The binding site on spermatogenesis-associated protein 4 posed a problem of mixed chemistry. Acidic side chains, serines and exposed backbone needed polar partners, while the aromatic rings, methionine and proline beside them offered surfaces to cover. A 65-residue helical minibinder had to serve both. All structures and binding effects here came from computation, and none was measured.

Target sequence: MLPREVLKWLQSLDLSLPIRNTRRDFSNGYLIAEIFSWYYPKEIQMHSFDNGTSIETKTGNWSIITRFFQRQEFVIPREEIEGTIHCKPAAAQLLVQRIYAILTNRK

Starting binder: METKEQKYARLMRRRFDRYQREAAQGDERAVEMQERAIVLLASAVDAPGLRELGRELAREFRASR

Here is the predicted structure of the unmutated complex.
């Protein structure tokens, strides 16, 4: 599913939730925010996020994340973000791999 | 009843305590994770309770060195 090196990287971040189904587990943005909170602790603060599945929760979480992406000038295809929100096949996998490349770009 | 800030504080306390136990067993990564947790809490912009927890954890970290 995710490449082994990406999984090892995610494990090194000690995320608060297990990753059991990549498509579903990244959909609400909470784990994405948590990844970035380790790298940008002044920009992403986890007390602003909710780990829920309602559309209101997803919309709120992702609005914070996407504004952060814009501020950092990260180039992330909208299709990967929207596909992740809607649990589309492979979207979260592609998104997480892109984030891995952005944050570790020397691996 | 429990605020998002209180939930996060509880999570971070649990993480730090686990890291402290792992560091006592010689895990160098756990020491790094303790330092990261302190930085995360100190960086809380509008959550003085989180910043105070960060200072408390920093004192505990220094005391264990």
């Amino acid at each position: 599913m995710l490449p082994r090196e990406v999984l090892k990287w995610l494990q090194s971040l000690d995320l608060s939730l297990p990753i059991r189904n990549t498509r579903r587990d990244f959909s609400n943005g909470y784990l994405i925010a948590e990844i970035f909170s380790w790298y940008y602790p002044k920009e992403i603060q986890m007390h602003s996020f909710d780990n829920g599945t309602s559309i209101e929760t997803k919309t709120g979480n992702w609005s914070i994340i996407t504004r952060f992406f814009q501020r950092q000038e990260f180039v992330i295809p909208r299709e990967e973000i929207e596909g992740t929100i809607h649990c589309k096949p492979a979207a979260a996998q592609l998104l997480v791999q892109r984030i891995y490349a952005i944050l570790t770009n020397r691996k | 009843m429990e605020t998002k800030e209180q939930k996060y504080a509880r999570l971070m306390r649990r993480r730090f305590d686990r890291y402290q136990r792992e560091a006592a067993q010689g895990d160098e990564r756990a020491v790094e994770m303790q330092e990261r947790a302190i930085v995360l809490l100190a960086s809380a912009v509008d959550a003085p309770g989180l910043r105070e927890l960060g200072r408390e954890l920093a004192r505990e970290f220094r005391a264990s060195r």

The binder's first helix ran past target D14, S16, E34, M46 and D50. Its second lay over target S12, W38 and P41, and the following loop and third helix met target Q45 and H47. A script chose the edits, making each variant from the parent, the best design up to then. Residues below are the binder's unless marked as the target's.

## Variant 1: Y8F/R29H/R36M

Y8 in helix 1 rested against target M46. In helix 2, R29 hydrogen-bonded to the backbone of target S12, and R36 lay on target W38. With these edits installed, the design was predicted to be a far inferior binder. It could not be placed reliably on the target, so the loss could not be traced to any one edit.

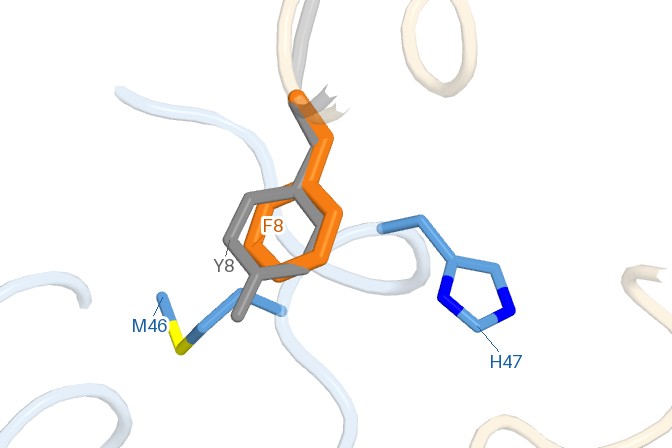
Y8F overlaid on the parent's pose near target M46 and H47, with the old side chain gray, the new one orange and target residues blue. Here and below, any dashes link polar atoms that lie close in one sampled model; only those that persist from model to model count as bonds in the text.

## Variant 2: Y8K/R15K/V45I

Y8 touched target M46, while R15 in helix 1 bonded to the backbone of target D14 and paired with target E34. V45 in the loop lay against target Q45, bonding to it through the main chain. Placed in the parent, these edits shifted predicted binding very unfavorably. No dependable pose emerged. Trading an aromatic ring for a charge beside methionine was one plausible cause.

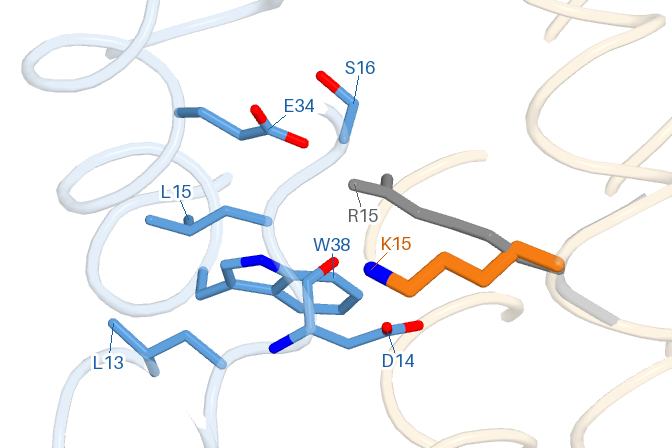
R15K overlaid on the parent's pose near target D14, S16, E34 and W38.

## Variant 3: K7R/V45K

K7 in helix 1 had no steady partner, and V45 sat against target Q45. Upon K7R/V45K, the modelled complex formed more readily, and this became the parent. R7 only grazed target D50. K45 kept the contacts with target Q45, reached the backbone of target K42, and bonded through its own backbone to target H47. A better-fastened loop probably helped, though the edits were not separated.

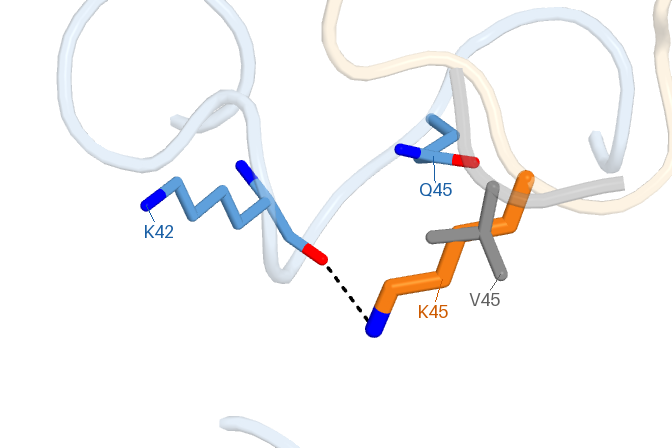
V45K beside target K42 and Q45.

## Variant 4: R15K

R15 bonded to the backbone of target D14, formed a salt bridge with target E34 and, in this parent, touched target W38. With R15K, the binder was expected to bind more avidly, and the edit was carried forward. Lysine gave up the tryptophan but kept both polar interactions, and it now lay against target S16 and hydrogen-bonded to it. Its compact ammonium group apparently fitted this cluster of oxygens better than the broad guanidinium. That pointed suspicion in variant 2 toward Y8K or V45I.

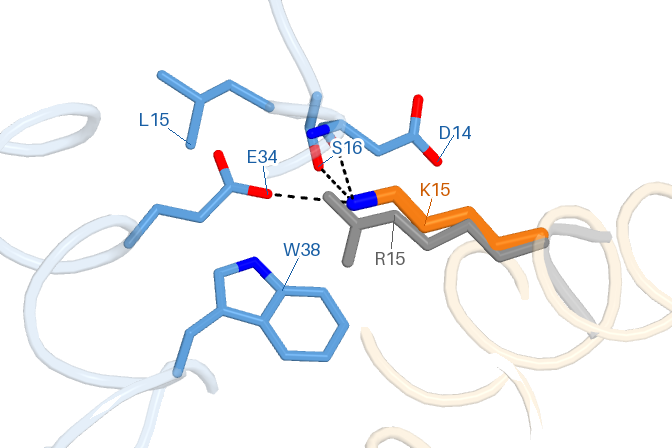
R15K among target D14, S16, E34 and W38.

## Variant 5: K4G/L11E/L40A

In helix 1, K4 lay against target H47 and D50, and L11 against target S16. L40 in helix 2 covered target W38 and P41. The computed call was better, and all three edits entered the parent. The new residues hardly reached the target, and K45 lost much of its hold. R7, however, now lay on target Y30 and hydrogen-bonded to it and to the backbone of target M46. Trimming nearby side chains may have let the arginine settle in.

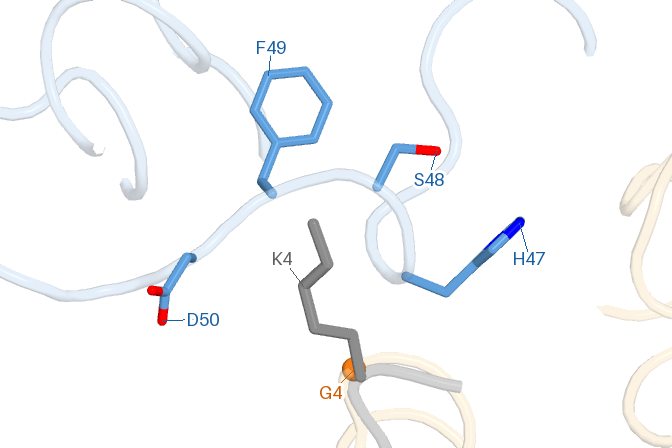
K4G near target H47, S48, F49 and D50.

## Variant 6: K45R/D46T/L50V

K45 now only brushed target K42 and Q45. Its loop neighbor D46 hydrogen-bonded to target H47, which L50 in helix 3 also touched. This variant was predicted to associate less readily than the parent. R45 stayed marginal, T46 lost the hydrogen bond and V50 fell short of the target. E5 moved against target H47, but that seemingly did not make up for the loosened grip on the histidine.

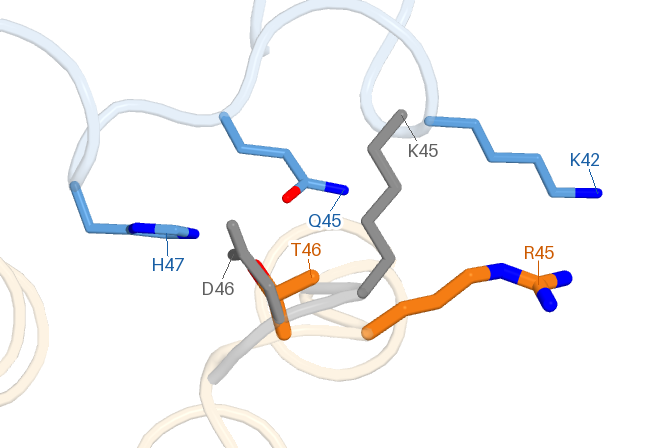
K45R and D46T near target K42, Q45 and H47.

## Variant 7: K15R/Y19R/G49A

K15 joined target D14, S16 and E34, and Y19, a turn along helix 1, lay on target D14 and hydrogen-bonded to it. G49 in helix 3 had no steady contact. Carrying these edits, the design was computed to be a far poorer binder, and its placement became uncertain. K15R undid an earlier gain, but the other edits may have added to the damage.

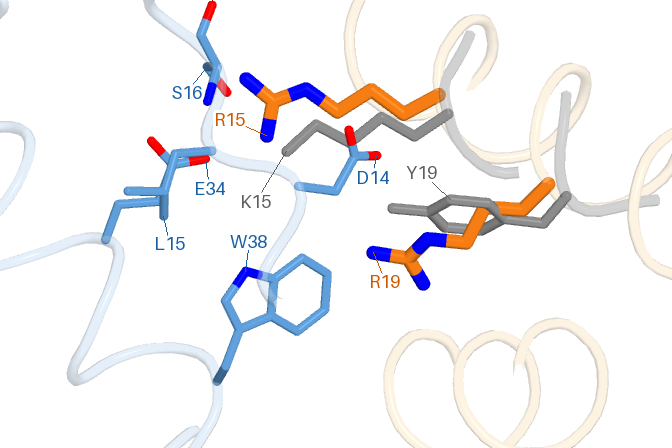
K15R and Y19R overlaid on the parent's pose near target D14, S16 and E34.

## Variant 8: Q20L/A42L

Neither Q20 in helix 1 nor A42 in helix 2 engaged the target steadily. Introduced into the parent, the leucines left predicted binding about where it was, and they were not kept. Neither found a partner, so the added hydrophobic surface presumably had nothing on the target to bury.

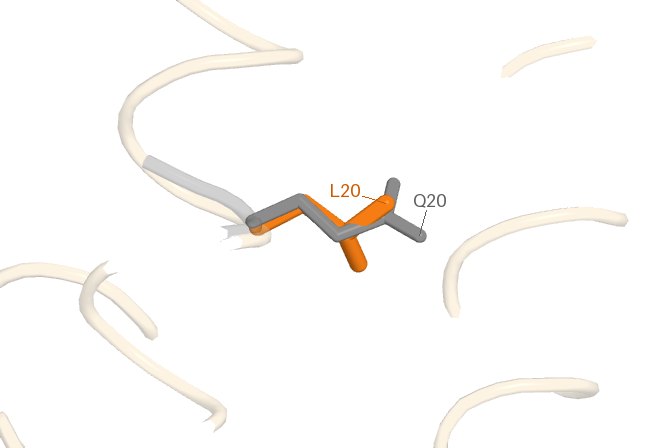
Q20L, with no target residue close enough to draw.

## Variant 9: Q34M

Q34 in helix 2 made no lasting contact with the target. Upon Q34M, the modelled complex formed about as readily, and the parent stood. The methionine also stayed out of the interface. K45 regained its contact with target Q45, to no evident benefit.

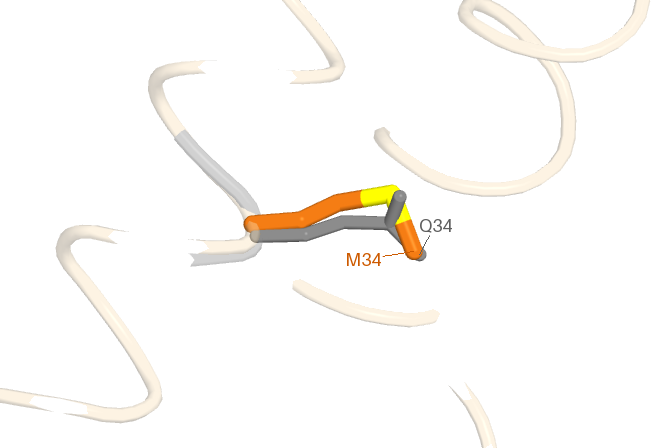
Q34M, with no target residue near enough to show.

## Variant 10: K15V/Y19R

K15 and Y19 both held target D14, with K15 also reaching target S16 and E34. With K15V/Y19R, the binder was expected to bind much less avidly. No trustworthy pose was found. Valine could supply none of lysine's side-chain bonds, and arginine lacked tyrosine's ring. Y19R again came with a change at position 15, so its own cost remained unknown.

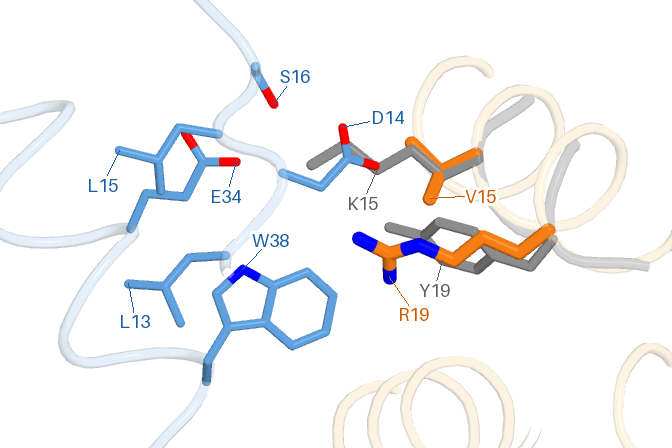
K15V and Y19R overlaid on the parent's pose near target D14, S16 and E34.

## Variant 11: E5L/A40S/S43Q

E5 in helix 1 skimmed target H47, and A40 skimmed target P41. S43 in helix 2 nestled against target P41 and K42, with a main-chain bond to target Q45. The prediction here was far worse. L5 settled on target H47 and S40 remained marginal, but Q43 lost target P41, as did V39. Farther off, M12 left target W38 and K15 lost its bond to target S16. The larger glutamine may have pried the surfaces apart, though it was never tried alone.

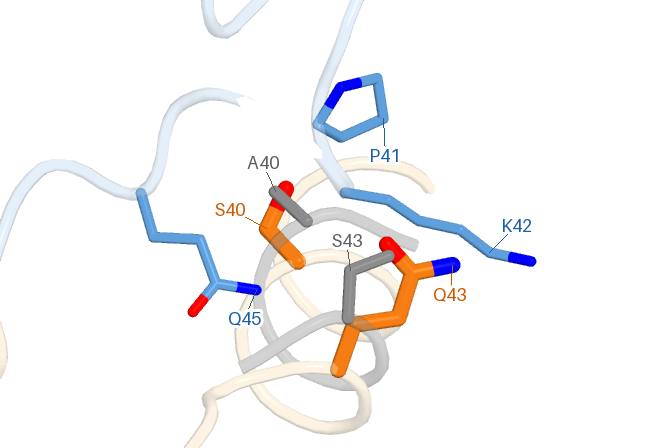
S43Q and A40S near target P41, K42 and Q45.

## Variant 12: E11W/R36K/A40L

E11 lightly touched target S16 and Y30, R36 lay on target W38, and A40 just reached target P41. The variant was modelled as associating far less readily than the parent, with no reliable binding geometry. Tryptophan might have crowded the space near R7 and K15, or lysine might have covered the target's indole less well than arginine.

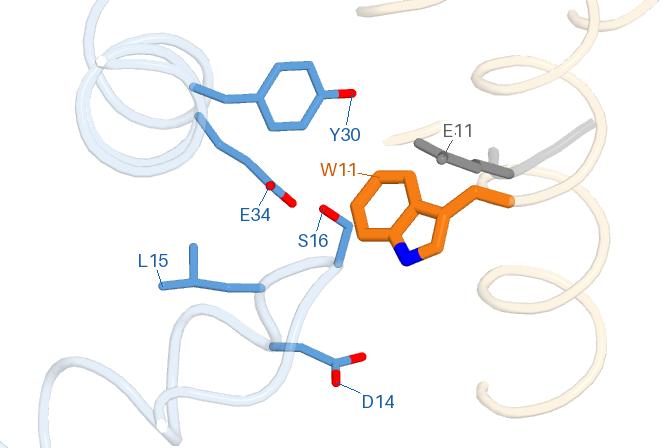
E11W near target D14, S16, Y30 and E34.

## Variant 13: R36E

R36 lay against the ring of target W38. With R36E installed, the design was predicted to be a far inferior binder. This edit alone left it without a credible pose. An electron-rich indole face suits a flat cation and disfavors a carboxylate, and the site already carried acidic groups. Methionine and lysine here had also appeared only in poorly scoring variants, consistent with a preference for arginine.

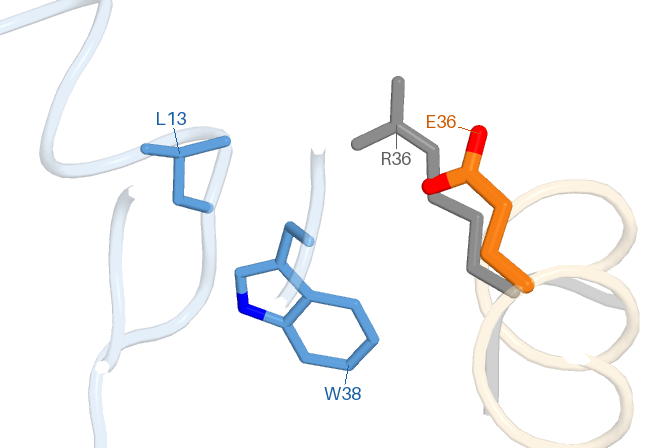
R36E overlaid on the parent's pose near target L13 and W38.

## Variant 14: R18E

R18 in helix 1 formed a salt bridge with target D14. Placed in the parent, R18E shifted computed binding sharply for the worse. The glutamate made no steady contact, although K45 recovered its main-chain bond to target H47. The likely cause was an attractive charge pair turned repulsive.

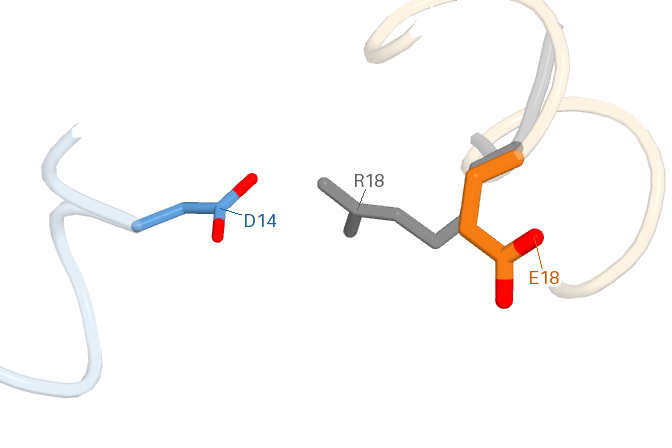
R18E beside target D14.

## Variant 15: R65Q

R65, at the C-terminus, had no regular contact with the target. Upon R65Q, the complex was predicted to form about as readily, and the edit was not adopted. The glutamine also stayed clear, suggesting that positive charge counted for little away from the interface.

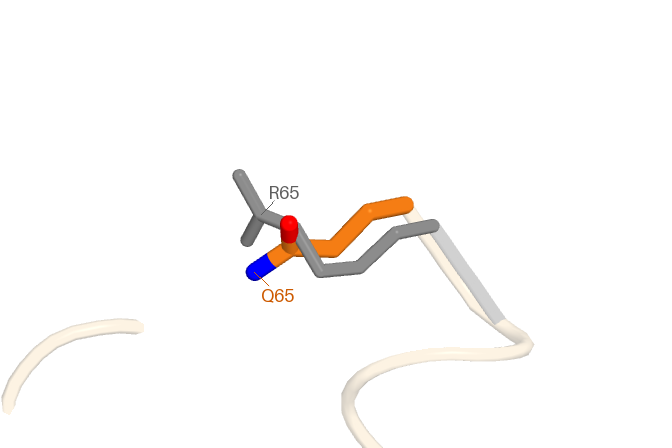
R65Q, with no target residue within drawing range.

## Variant 16: Y8F

Y8 now rested against both target M46 and H47. With Y8F, the binder was expected to bind far less avidly. Phenylalanine kept both contacts, yet M12 lost target W38 and K15 lost its bond to target S16. The hydroxyl may have helped position helix 1, but it had no identified bond to the target, and the local contacts did not explain so large a loss.

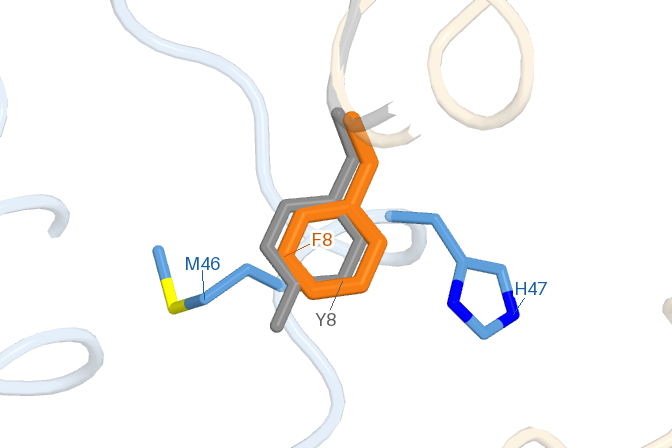
Y8F beside target M46 and H47.

## Variant 17: Y19D/S43H/L50V

Y19 held target D14, S43 fitted against target P41, K42 and Q45, and L50 touched target H47. The computed verdict was far worse, and no convincing pose remained. Each edit was suspect: aspartate would face another acid, histidine added bulk at a close approach, and valine had already failed to reach target H47 in variant 6.

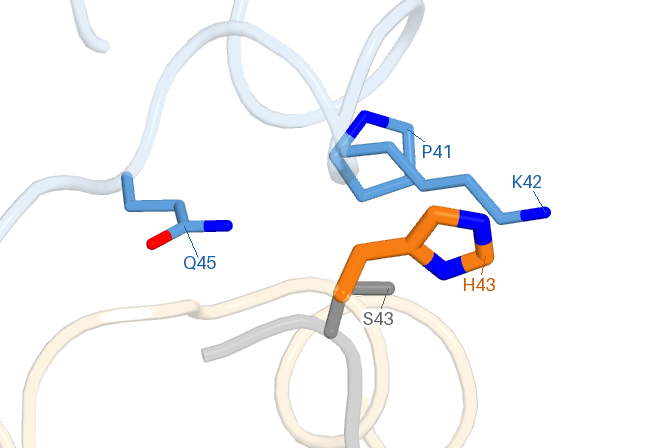
S43H overlaid on the parent's pose near target P41, K42 and Q45.

## Variant 18: E28P

E28, early in helix 2, had no steady target partner. The E28P variant was predicted to associate about as readily as the parent, which was retained. Proline made no contact either, and was probably tolerated because a helix's first turn can accommodate it.

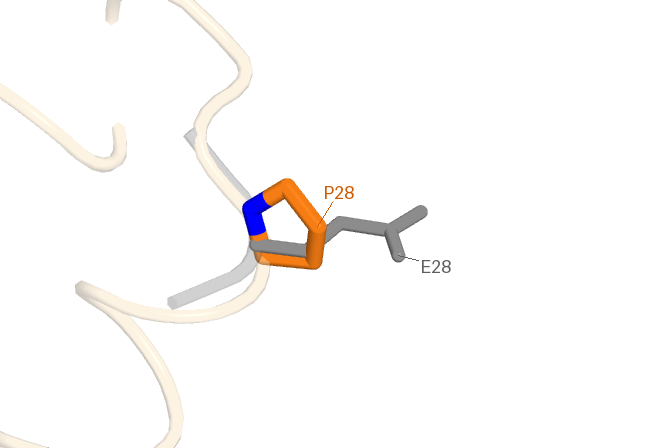
E28P, with no target residue close enough to appear.

## What the target wanted

The best design was variant 5, carrying K4G/K7R/L11E/R15K/L40A/V45K. Its predicted binding was far better than that of the starting design, and its interface was modelled with confidence.

Final binder: METGEQRYAREMRRKFDRYQREAAQGDERAVEMQERAIVALASAKDAPGLRELGRELAREFRASR

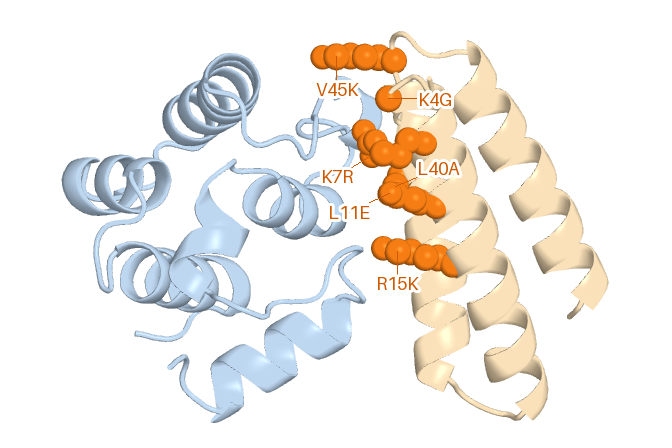
The whole final complex, with the target pale blue, the binder pale orange and side chains that differ from the start as orange spheres.

The predictions favored precisely placed cations along helix 1: lysine at 15 among target D14, S16 and E34, and arginine at 18 paired with target D14. Arginine at 7 engaged target Y30 and the backbone of target M46 and F49, though its contribution was never isolated. Y19 and R29 completed the polar contacts, at target D14 and S12.

For the target's rings, the models favored arginine at 36 on target W38, flanked by M12 and M33, and tyrosine at 8 against target M46 and H47. On evidence from combined edits, they also preferred a small residue at 43, which joined V39 against target P41, and the retention of D46 and L50, which joined A47 around target H47.

The clearest things to avoid, by prediction, were acids at 18 or 36 and loss of the hydroxyl at 8. Bulk at 43 and replacement of Y19 also looked risky, while the edits tried away from the interface, at 20, 28, 34, 42 and 65, brought no predicted gain.